An arginine stands near the start of a helix in the target, an acylphosphatase from Parafilimonas, with its positive charge beside a loop of glycine, valine and phenylalanine. Here a minibinder of 86 residues faces that site, and we follow it through one variant after another. Every structure and every effect on binding comes from computer prediction, with nothing measured.

Target sequence: MGVTAKHIIIKGKVQGVFFRKYAKQKATELGLSGWVKNIISGDVEMFAQGNKEAVIELLEWCRQGSPAANVEKVESRDAAADTNLSNFSVHYD

Starting binder: DKKEVLRDGDVELIINKYKDGRYLIEFPSEEYGDIVDVYAEIRDGEPFAIVTFEDGRTLEFNVNKFKSLQDLVKEVKKEVEEVLNQ

Modelled complex:
Amino acid sequence: MGVTAKHIIIKGKVQGVFFRKYAKQKATELGLSGWVKNIISGDVEMFAQGNKEAVIELLEWCRQGSPAANVEKVESRDAAADTNLSNFSVHYD
Amino acid sequence: DKKEVLRDGDVELIINKYKDGRYLIEFPSEEYGDIVDVYAEIRDGEPFAIVTFEDGRTLEFNVNKFKSLQDLVKEVKKEVEEVLNQ
């Protein structure tokens, strides 16, 4: 099986609550590569790739988010893998 | 839309101001970026930068009260360092 890649939008009270810090920790623990960033809508945007079950576990984590987050919705869609990514990092616009 | 990258020593802020009046504010500083977070909020039509600490403390800055964004960064650094040194 190949690499599973997902593009993810997390909606709710998700900026200013350390969501990206905890997402990086979780994704790194799961052996995933990708990135996470805040976007102007107030949402968090994420790209994650790797083992299918690990990506699913990250998506389930996103429904809870960081301790201070109030996650209202997690939207995901299939994405093309990016072979240039070897770790999971926080991105800034 | 206007993006500014502002530094005062070890503190760095990225401020994106959009034409519709919204802000996206980031605190990527390597020394502080894992111990504070930041977001923007409009309160009574004015933009605020809200700096948060993981223990729940917050610092709030009315962006419009500063003569320049560089002055904002200097005050953010000062107040963050005061919280961290207590």
């Amino acid at each position: 099986m190949g690499v599973t890649a997902k593009h993810i939008i997390i909606k709710g009270k998700v900026q200013g609550v350390f969501f990206r810090k905890y997402a990086k920790q979780k994704a790194t623990e799961l052996g995933l590569s990708g990135w996470v960033k805040n976007i102007i809508s107030g949402d968090v945007e994420m790209f994650a790739q790797g083992n299918k079950e690990a990506v699913i576990e990250l998506l389930e984590w996103c429904r809870q988010g960081s301790p201070a987050a109030n996650v209202e919705k997690v939207e995901s869609r299939d994405a093309a893998a990016d072979t240039n990514l070897s770790n999971f990092s926080v991105h800034y616009d | 839309d206007k993006k500014e990258v502002l530094r005062d020593g070890d503190v760095e802020l990225i401020i994106n101001k959009y034409k519709d009046g919204r802000y996206l504010i980031e605190f990527p500083s390597e020394e502080y970026g894992d111990i504070v977070d930041v977001y923007a909020e409009i309160r009574d039509g004015e933009p605020f930068a809200i700096v948060t600490f993981e223990d729940g403390r917050t610092l709030e800055f009315n962006v419009n009260k500063f003569k320049s964004l560089q002055d904002l960064v200097k005050e953010v650094k000062k107040e963050v360092e005061e919280v961290l040194n207590q």

The arginine is the target's Arg20, and it forms salt bridges with the binder's Glu26 and Asp37. Binder strands also cover the target's Asn38, Ile39 and Ile40, along with Tyr92 and Asp93 at the end of its chain. Each swap is made in the binder, and each variant is compared with the parent sequence, the best design so far.

Once leucine 24 to isoleucine and proline 28 to arginine are in the sequence, predicted affinity is lower. Leu24 lies against the target's Asn38 and Ile39, whereas isoleucine, branching closer to the backbone, meets Ile39 and Ile40. Arg28 keeps the proline's contact with target Tyr92. Elsewhere, binder Asp37 loses its hydrogen bond to target Gly16, and binder Glu54 stops packing against target Tyr22. Either swap could be responsible.

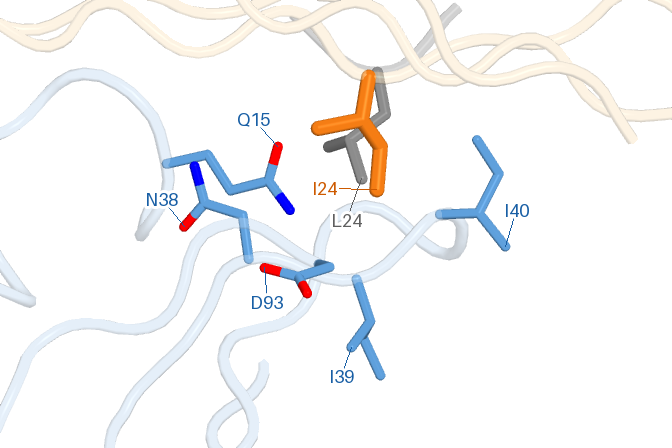
Leucine 24 to isoleucine near the target's Asn38, Ile39 and Ile40, with the old side chain gray, the new one orange and target residues blue. Dashes in these pictures mark polar contacts in a single prediction; a bond that most other predictions lack is treated as absent in the text.

With isoleucine 14 to leucine and glutamate 26 to lysine, the binder is expected to bind far less readily. In the parent sequence both positions touch the target's Tyr92, but this variant cannot be placed reliably on the target. Lysine puts a positive charge where glutamate paired with Arg20, so repulsion is a plausible cause, although the leucine may contribute.

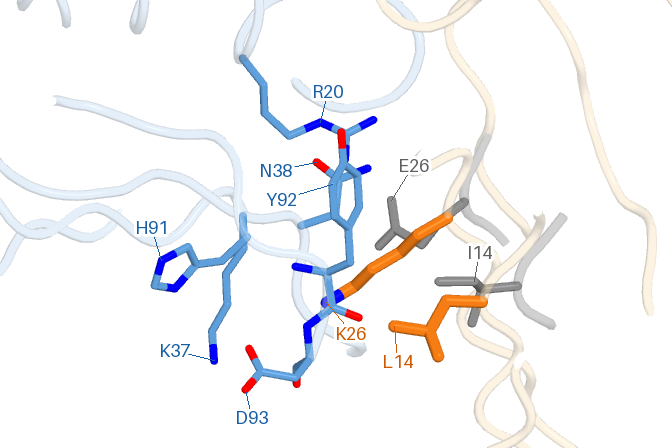
Glutamate 26 to lysine and isoleucine 14 to leucine, with the target's Arg20, Tyr92 and Asp93.

The takeaway for tyrosine 18 to glutamate with glutamate 26 to tyrosine is that modelled binding deteriorates. Position 18 still meets the target's Ile40 and position 26 still meets Tyr92, but neutral Tyr26 cannot form the salt bridge with Arg20. Binder Lys3 also stops packing against target Asp93. New contacts, from binder Leu24 to target Ile40 and from binder Glu30 to target Lys24, apparently do not compensate.

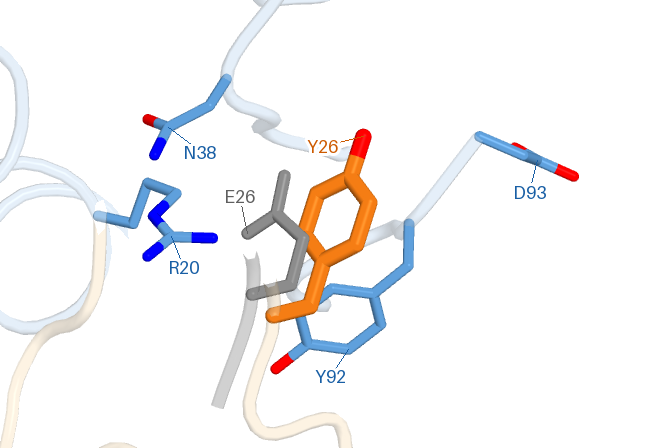
Glutamate 26 to tyrosine, with the target's Arg20, Asn38 and Tyr92.

The tyrosine 23 to aspartate variant shows reduced binding in the prediction. Either side chain only grazes the target's Ile40, and binder Lys3 again loses its packing against Asp93. The contacts explain little here. Replacing a strand's aromatic ring with a small charged group may unsettle the binder's own sheet.

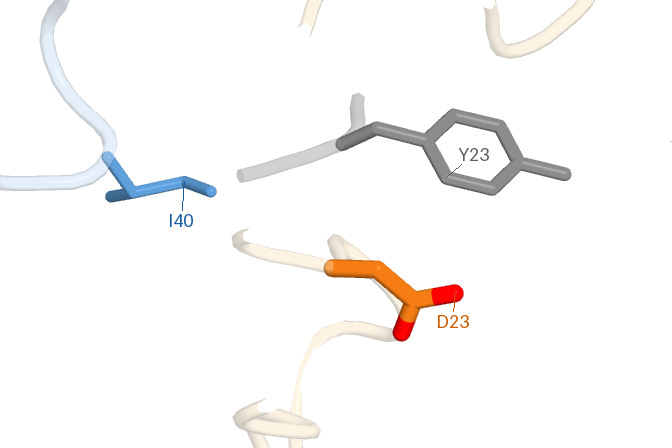
Tyrosine 23 to aspartate beside the target's Ile40.

After arginine 22 to valine and threonine 52 to leucine, computed affinity is much lower, and no dependable bound arrangement emerges. In the parent sequence, Arg22 rests on the target's Ile40 and Thr52 hydrogen-bonds to the backbone of Gly16. Valine has far less reach than arginine and leucine has no hydroxyl, so both swaps remove something potentially useful.

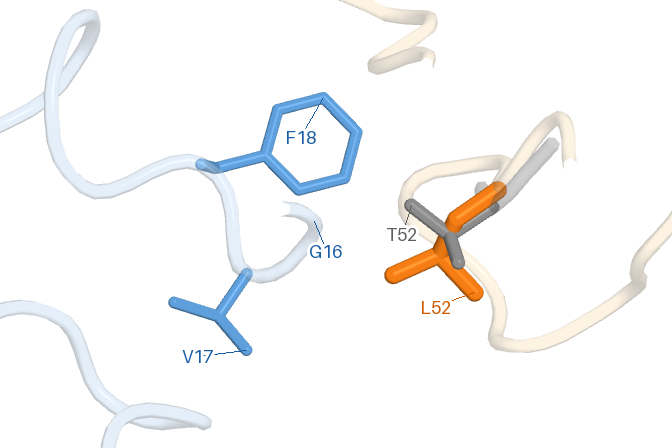
Threonine 52 to leucine, with the target's Gly16, Val17 and Phe18.

Given aspartate 1 to serine and isoleucine 35 to lysine, the binder is predicted to bind more readily. Position 1 has no lasting target contact before or after, and position 35 only brushes the target's Phe18. The contacts therefore do not account for the gain, though lysine may suit a loop better than an oily isoleucine does. Both swaps join the parent sequence.

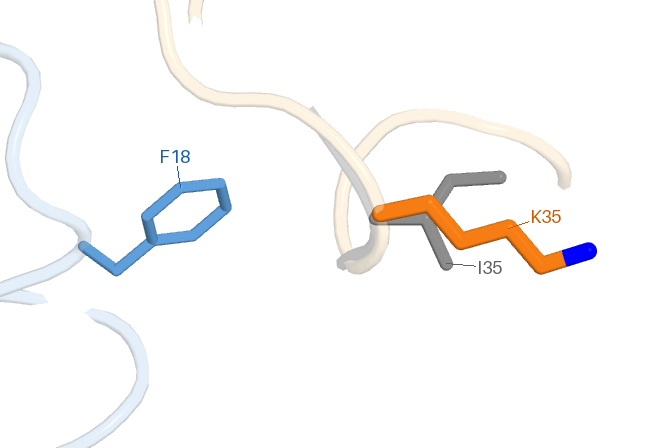
Isoleucine 35 to lysine near the target's Phe18.

For lysine 3 to tyrosine with leucine 24 to arginine, the computed verdict is that binding deteriorates sharply. Tyr3 still touches the target's Asp93 but lacks the lysine's hydrogen bond to its backbone. Arg24 keeps Ile39 and leaves Asn38, reaching over to touch Asp93 and hydrogen-bond to the backbone of Tyr92. Meanwhile, binder Ile14 loses Tyr92, which suggests that the new hydrogen bond comes at the expense of existing packing.

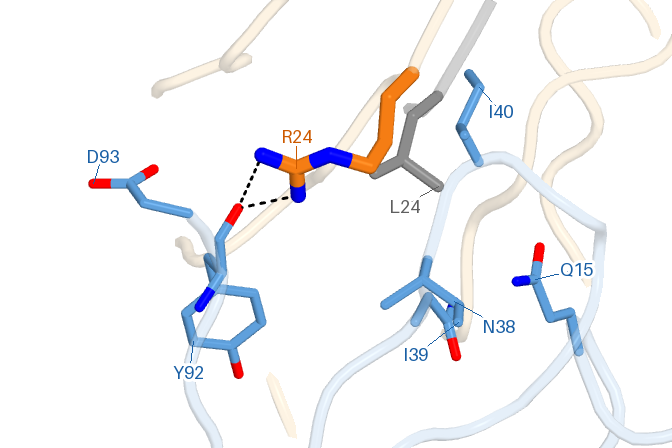
Leucine 24 to arginine among the target's Asn38, Ile39, Tyr92 and Asp93.

The variant carrying asparagine 16 to threonine and glutamate 26 to aspartate shows improved predicted binding. Asp26, one carbon shorter than glutamate, keeps both the salt bridge to the target's Arg20 and the contact with Tyr92. Thr16 lacks the asparagine's hydrogen bond to the backbone of target Asp93 in this model, and binder Lys3 loses its own. A less flexible acid or threonine's preference for strands might help, but neither is tested alone. Both swaps are carried forward.

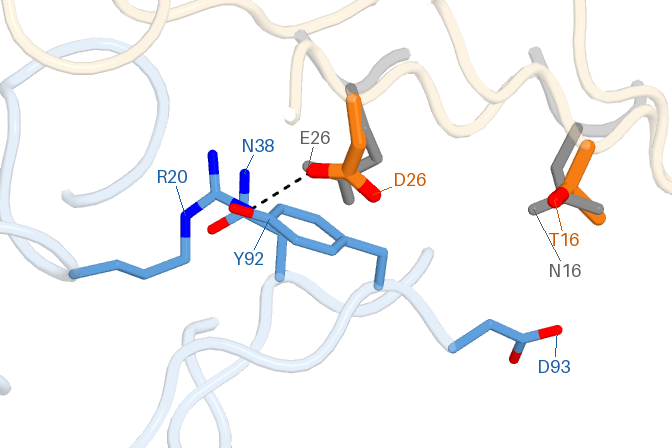
Glutamate 26 to aspartate and asparagine 16 to threonine, with the target's Arg20, Tyr92 and Asp93.

Once arginine 22 to leucine and aspartate 37 to lysine are in place, expected affinity is far lower, and the model finds no convincing way to seat the binder. In the parent sequence, Arg22 touches the target's Ile40 and hydrogen-bonds to its backbone. Asp37 hydrogen-bonds to the backbone of target Gly16, Val17 and Phe18 while pairing with Arg20. Such a loop suits a carboxylate, which can accept several hydrogen bonds. Lysine cannot and would repel Arg20, making it the likelier culprit of the two.

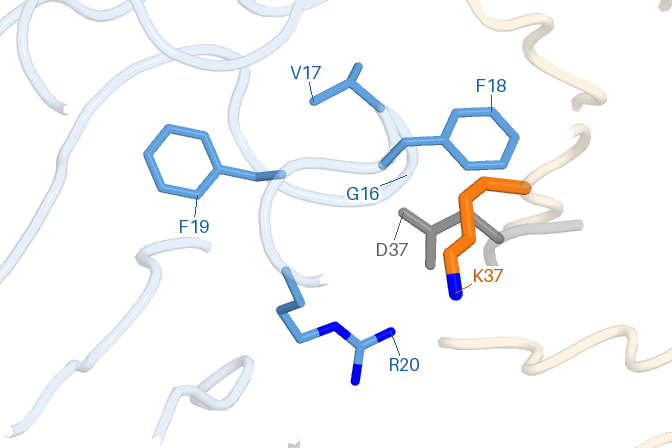
Aspartate 37 to lysine, with the target's Gly16, Val17, Phe18 and Arg20.

With tyrosine 18 to phenylalanine, the binder is predicted to bind about as before. Either ring sits against the target's Ile40, so the hydroxyl seems dispensable. The parent sequence keeps its tyrosine.

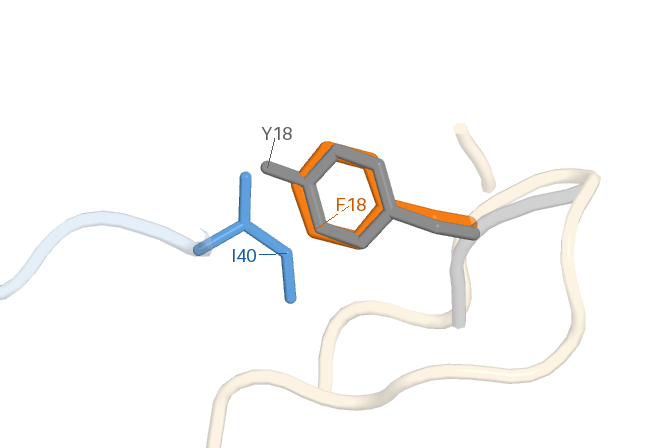
Tyrosine 18 to phenylalanine beside the target's Ile40.

The takeaway for lysine 35 to tyrosine with threonine 52 to isoleucine is that predicted binding weakens. Tyr35, like the lysine, hardly reaches the target's Phe18. Ile52 keeps threonine's branched shape and touches target Gly16, but it cannot hydrogen-bond to that backbone. The missing bond is a reasonable explanation, though the tyrosine may share the cost.

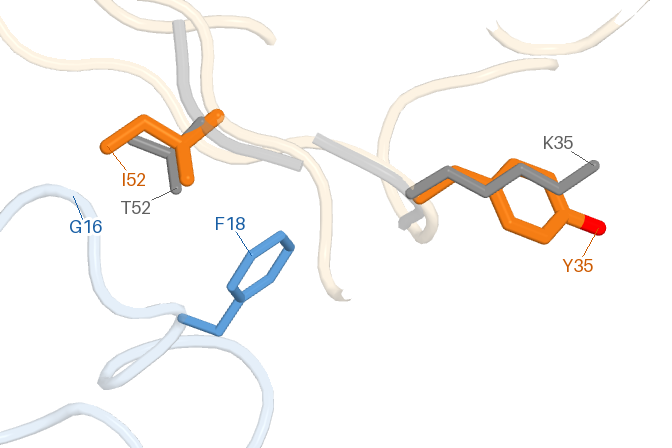
Threonine 52 to isoleucine and lysine 35 to tyrosine, with the target's Gly16 and Phe18.

The threonine 52 to tyrosine variant shows greatly reduced binding in the model. The ring presses against the target's Gly16 without making the threonine's hydrogen bond, and binder Tyr39 loses its own contact with that glycine. Together with the leucine and isoleucine variants, this suggests that position 52 needs a hydroxyl on a short side chain.

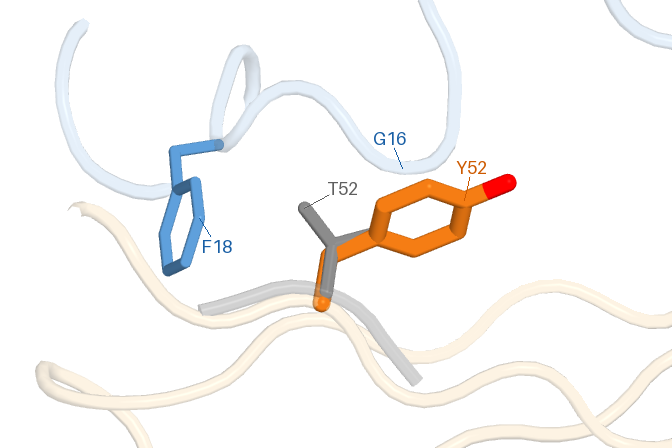
Threonine 52 to tyrosine, with the target's Gly16 and Phe18.

After leucine 24 to aspartate and glutamate 54 to asparagine, predicted affinity is much lower. Asp24 gives up the leucine's packing against the target's Asn38 and Ile39, and merely skims Asn38 and Ile40. Asn54 still touches target Phe18 but has no charge to pair with Lys21. Hydrophobic packing and a salt bridge vanish together, so their costs cannot be separated.

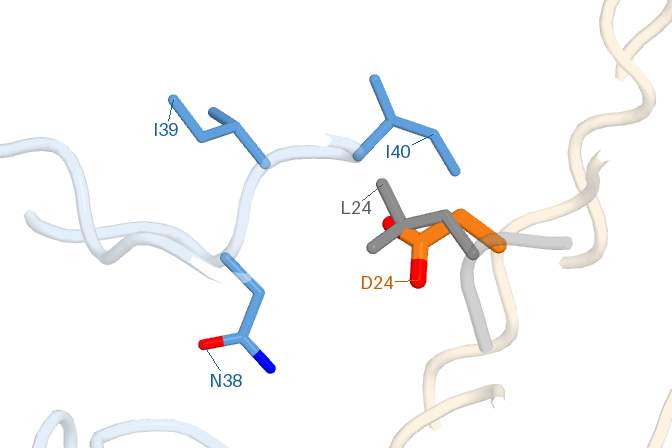
Leucine 24 to aspartate, with the target's Asn38, Ile39 and Ile40.

Carrying aspartate 26 to serine and glutamate 54 to alanine, the binder is expected to bind far less readily. Ser26 stays against the target's Tyr92 but loses Arg20. Ala54 loses target Lys21 and is too short to do more than graze Phe18. Removing both acids leaves this positively charged helix with fewer partners, which probably explains the drop.

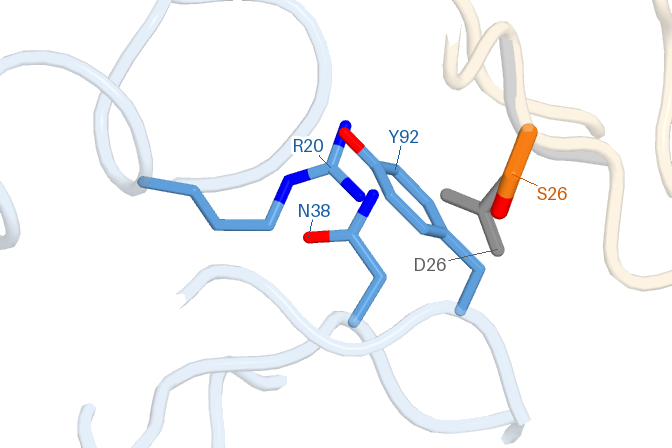
Aspartate 26 to serine, with the target's Arg20, Asn38 and Tyr92.

For leucine 24 to valine, the prediction is that binding deteriorates sharply. Valine is still hydrophobic, but it meets the target's Ile40 in place of Asn38 and Ile39. This lone swap suggests that reach and shape matter here. It fits the isoleucine, arginine and aspartate variants, which all give up the close contact with Asn38.

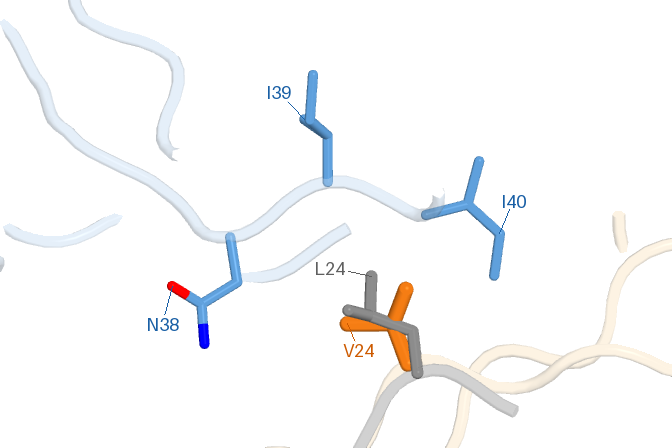
Leucine 24 to valine, with the target's Asn38, Ile39 and Ile40.

The proline 28 to valine variant shows improved computed binding. Both residues rest against the target's Tyr92, so no new contact explains the gain. Valine favors strands and may present a better hydrophobic surface to the ring than proline or the long, charged arginine tried earlier. Val28 enters the parent sequence.

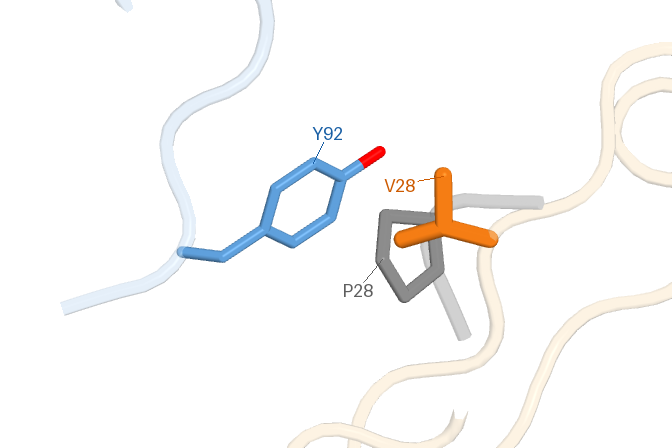
Proline 28 to valine beside the target's Tyr92.

Once isoleucine 14 to valine and tyrosine 18 to leucine are in the sequence, modelled affinity is lower. The shorter Val14 loses the target's Tyr92 and only brushes Asp93. Leu18 still meets target Ile40, though without a broad ring. Lost packing on Tyr92 is the visible change, but either swap may matter.

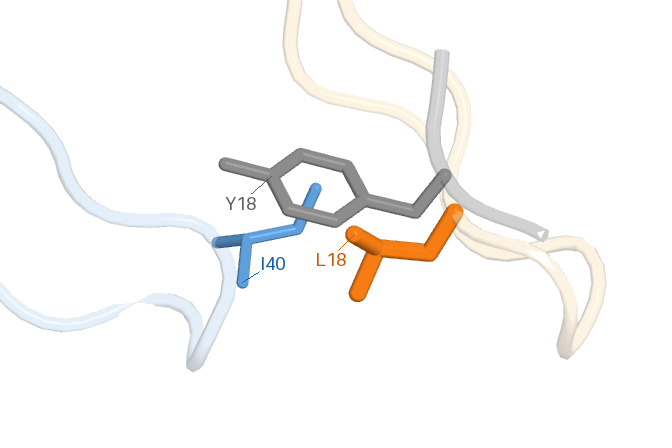
Tyrosine 18 to leucine beside the target's Ile40.

The best design overall is the proline 28 to valine variant, which also carries Ser1, Thr16, Asp26 and Lys35. It is predicted to bind far better than the starting binder, and its interface is modelled with confidence. In this final model, Thr16 does hydrogen-bond to the backbone of target Asp93, a contact absent when that swap first appears.

Final binder: SKKEVLRDGDVELIITKYKDGRYLIDFVSEEYGDKVDVYAEIRDGEPFAIVTFEDGRTLEFNVNKFKSLQDLVKEVKKEVEEVLNQ

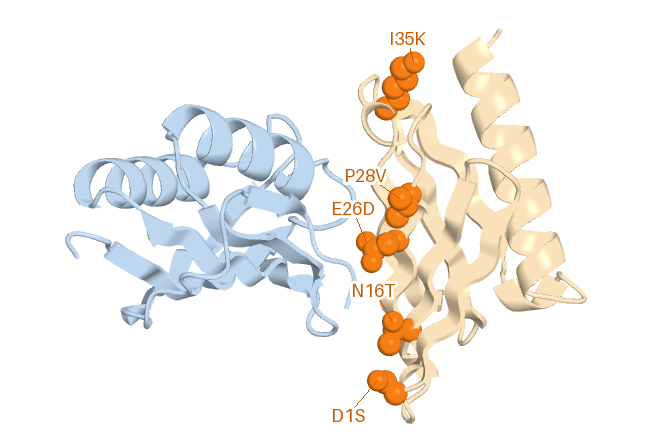
The whole final complex, with the target pale blue, the binder pale orange and the side chains that differ from the start as orange spheres.

Against this target, the predictions favor acids facing the positively charged helix. Binder Asp37 pairs with Arg20 and grips the backbone from Gly16 to Phe18, Asp26 gives Arg20 a second partner, and Glu54 meets Lys21 and Tyr22. Every variant that neutralizes or reverses one of these charges fares worse, although each carries a second swap. Beside the target's Gly16, the preference is for a small hydrogen-bonding threonine at binder position 52, with binder Tyr39 packed nearby.

The rest of the site calls for well-fitted packing. The predictions favor binder Leu24 across the target's Asn38 to Ile40, an aromatic ring at position 18 and, more tentatively, Arg22 against Ile40, and Ile14 and Val28 against Tyr92. They argue against positive charge facing Arg20, bulk or a lost hydroxyl at position 52, aspartate at position 23, and shorter or charged replacements for Leu24.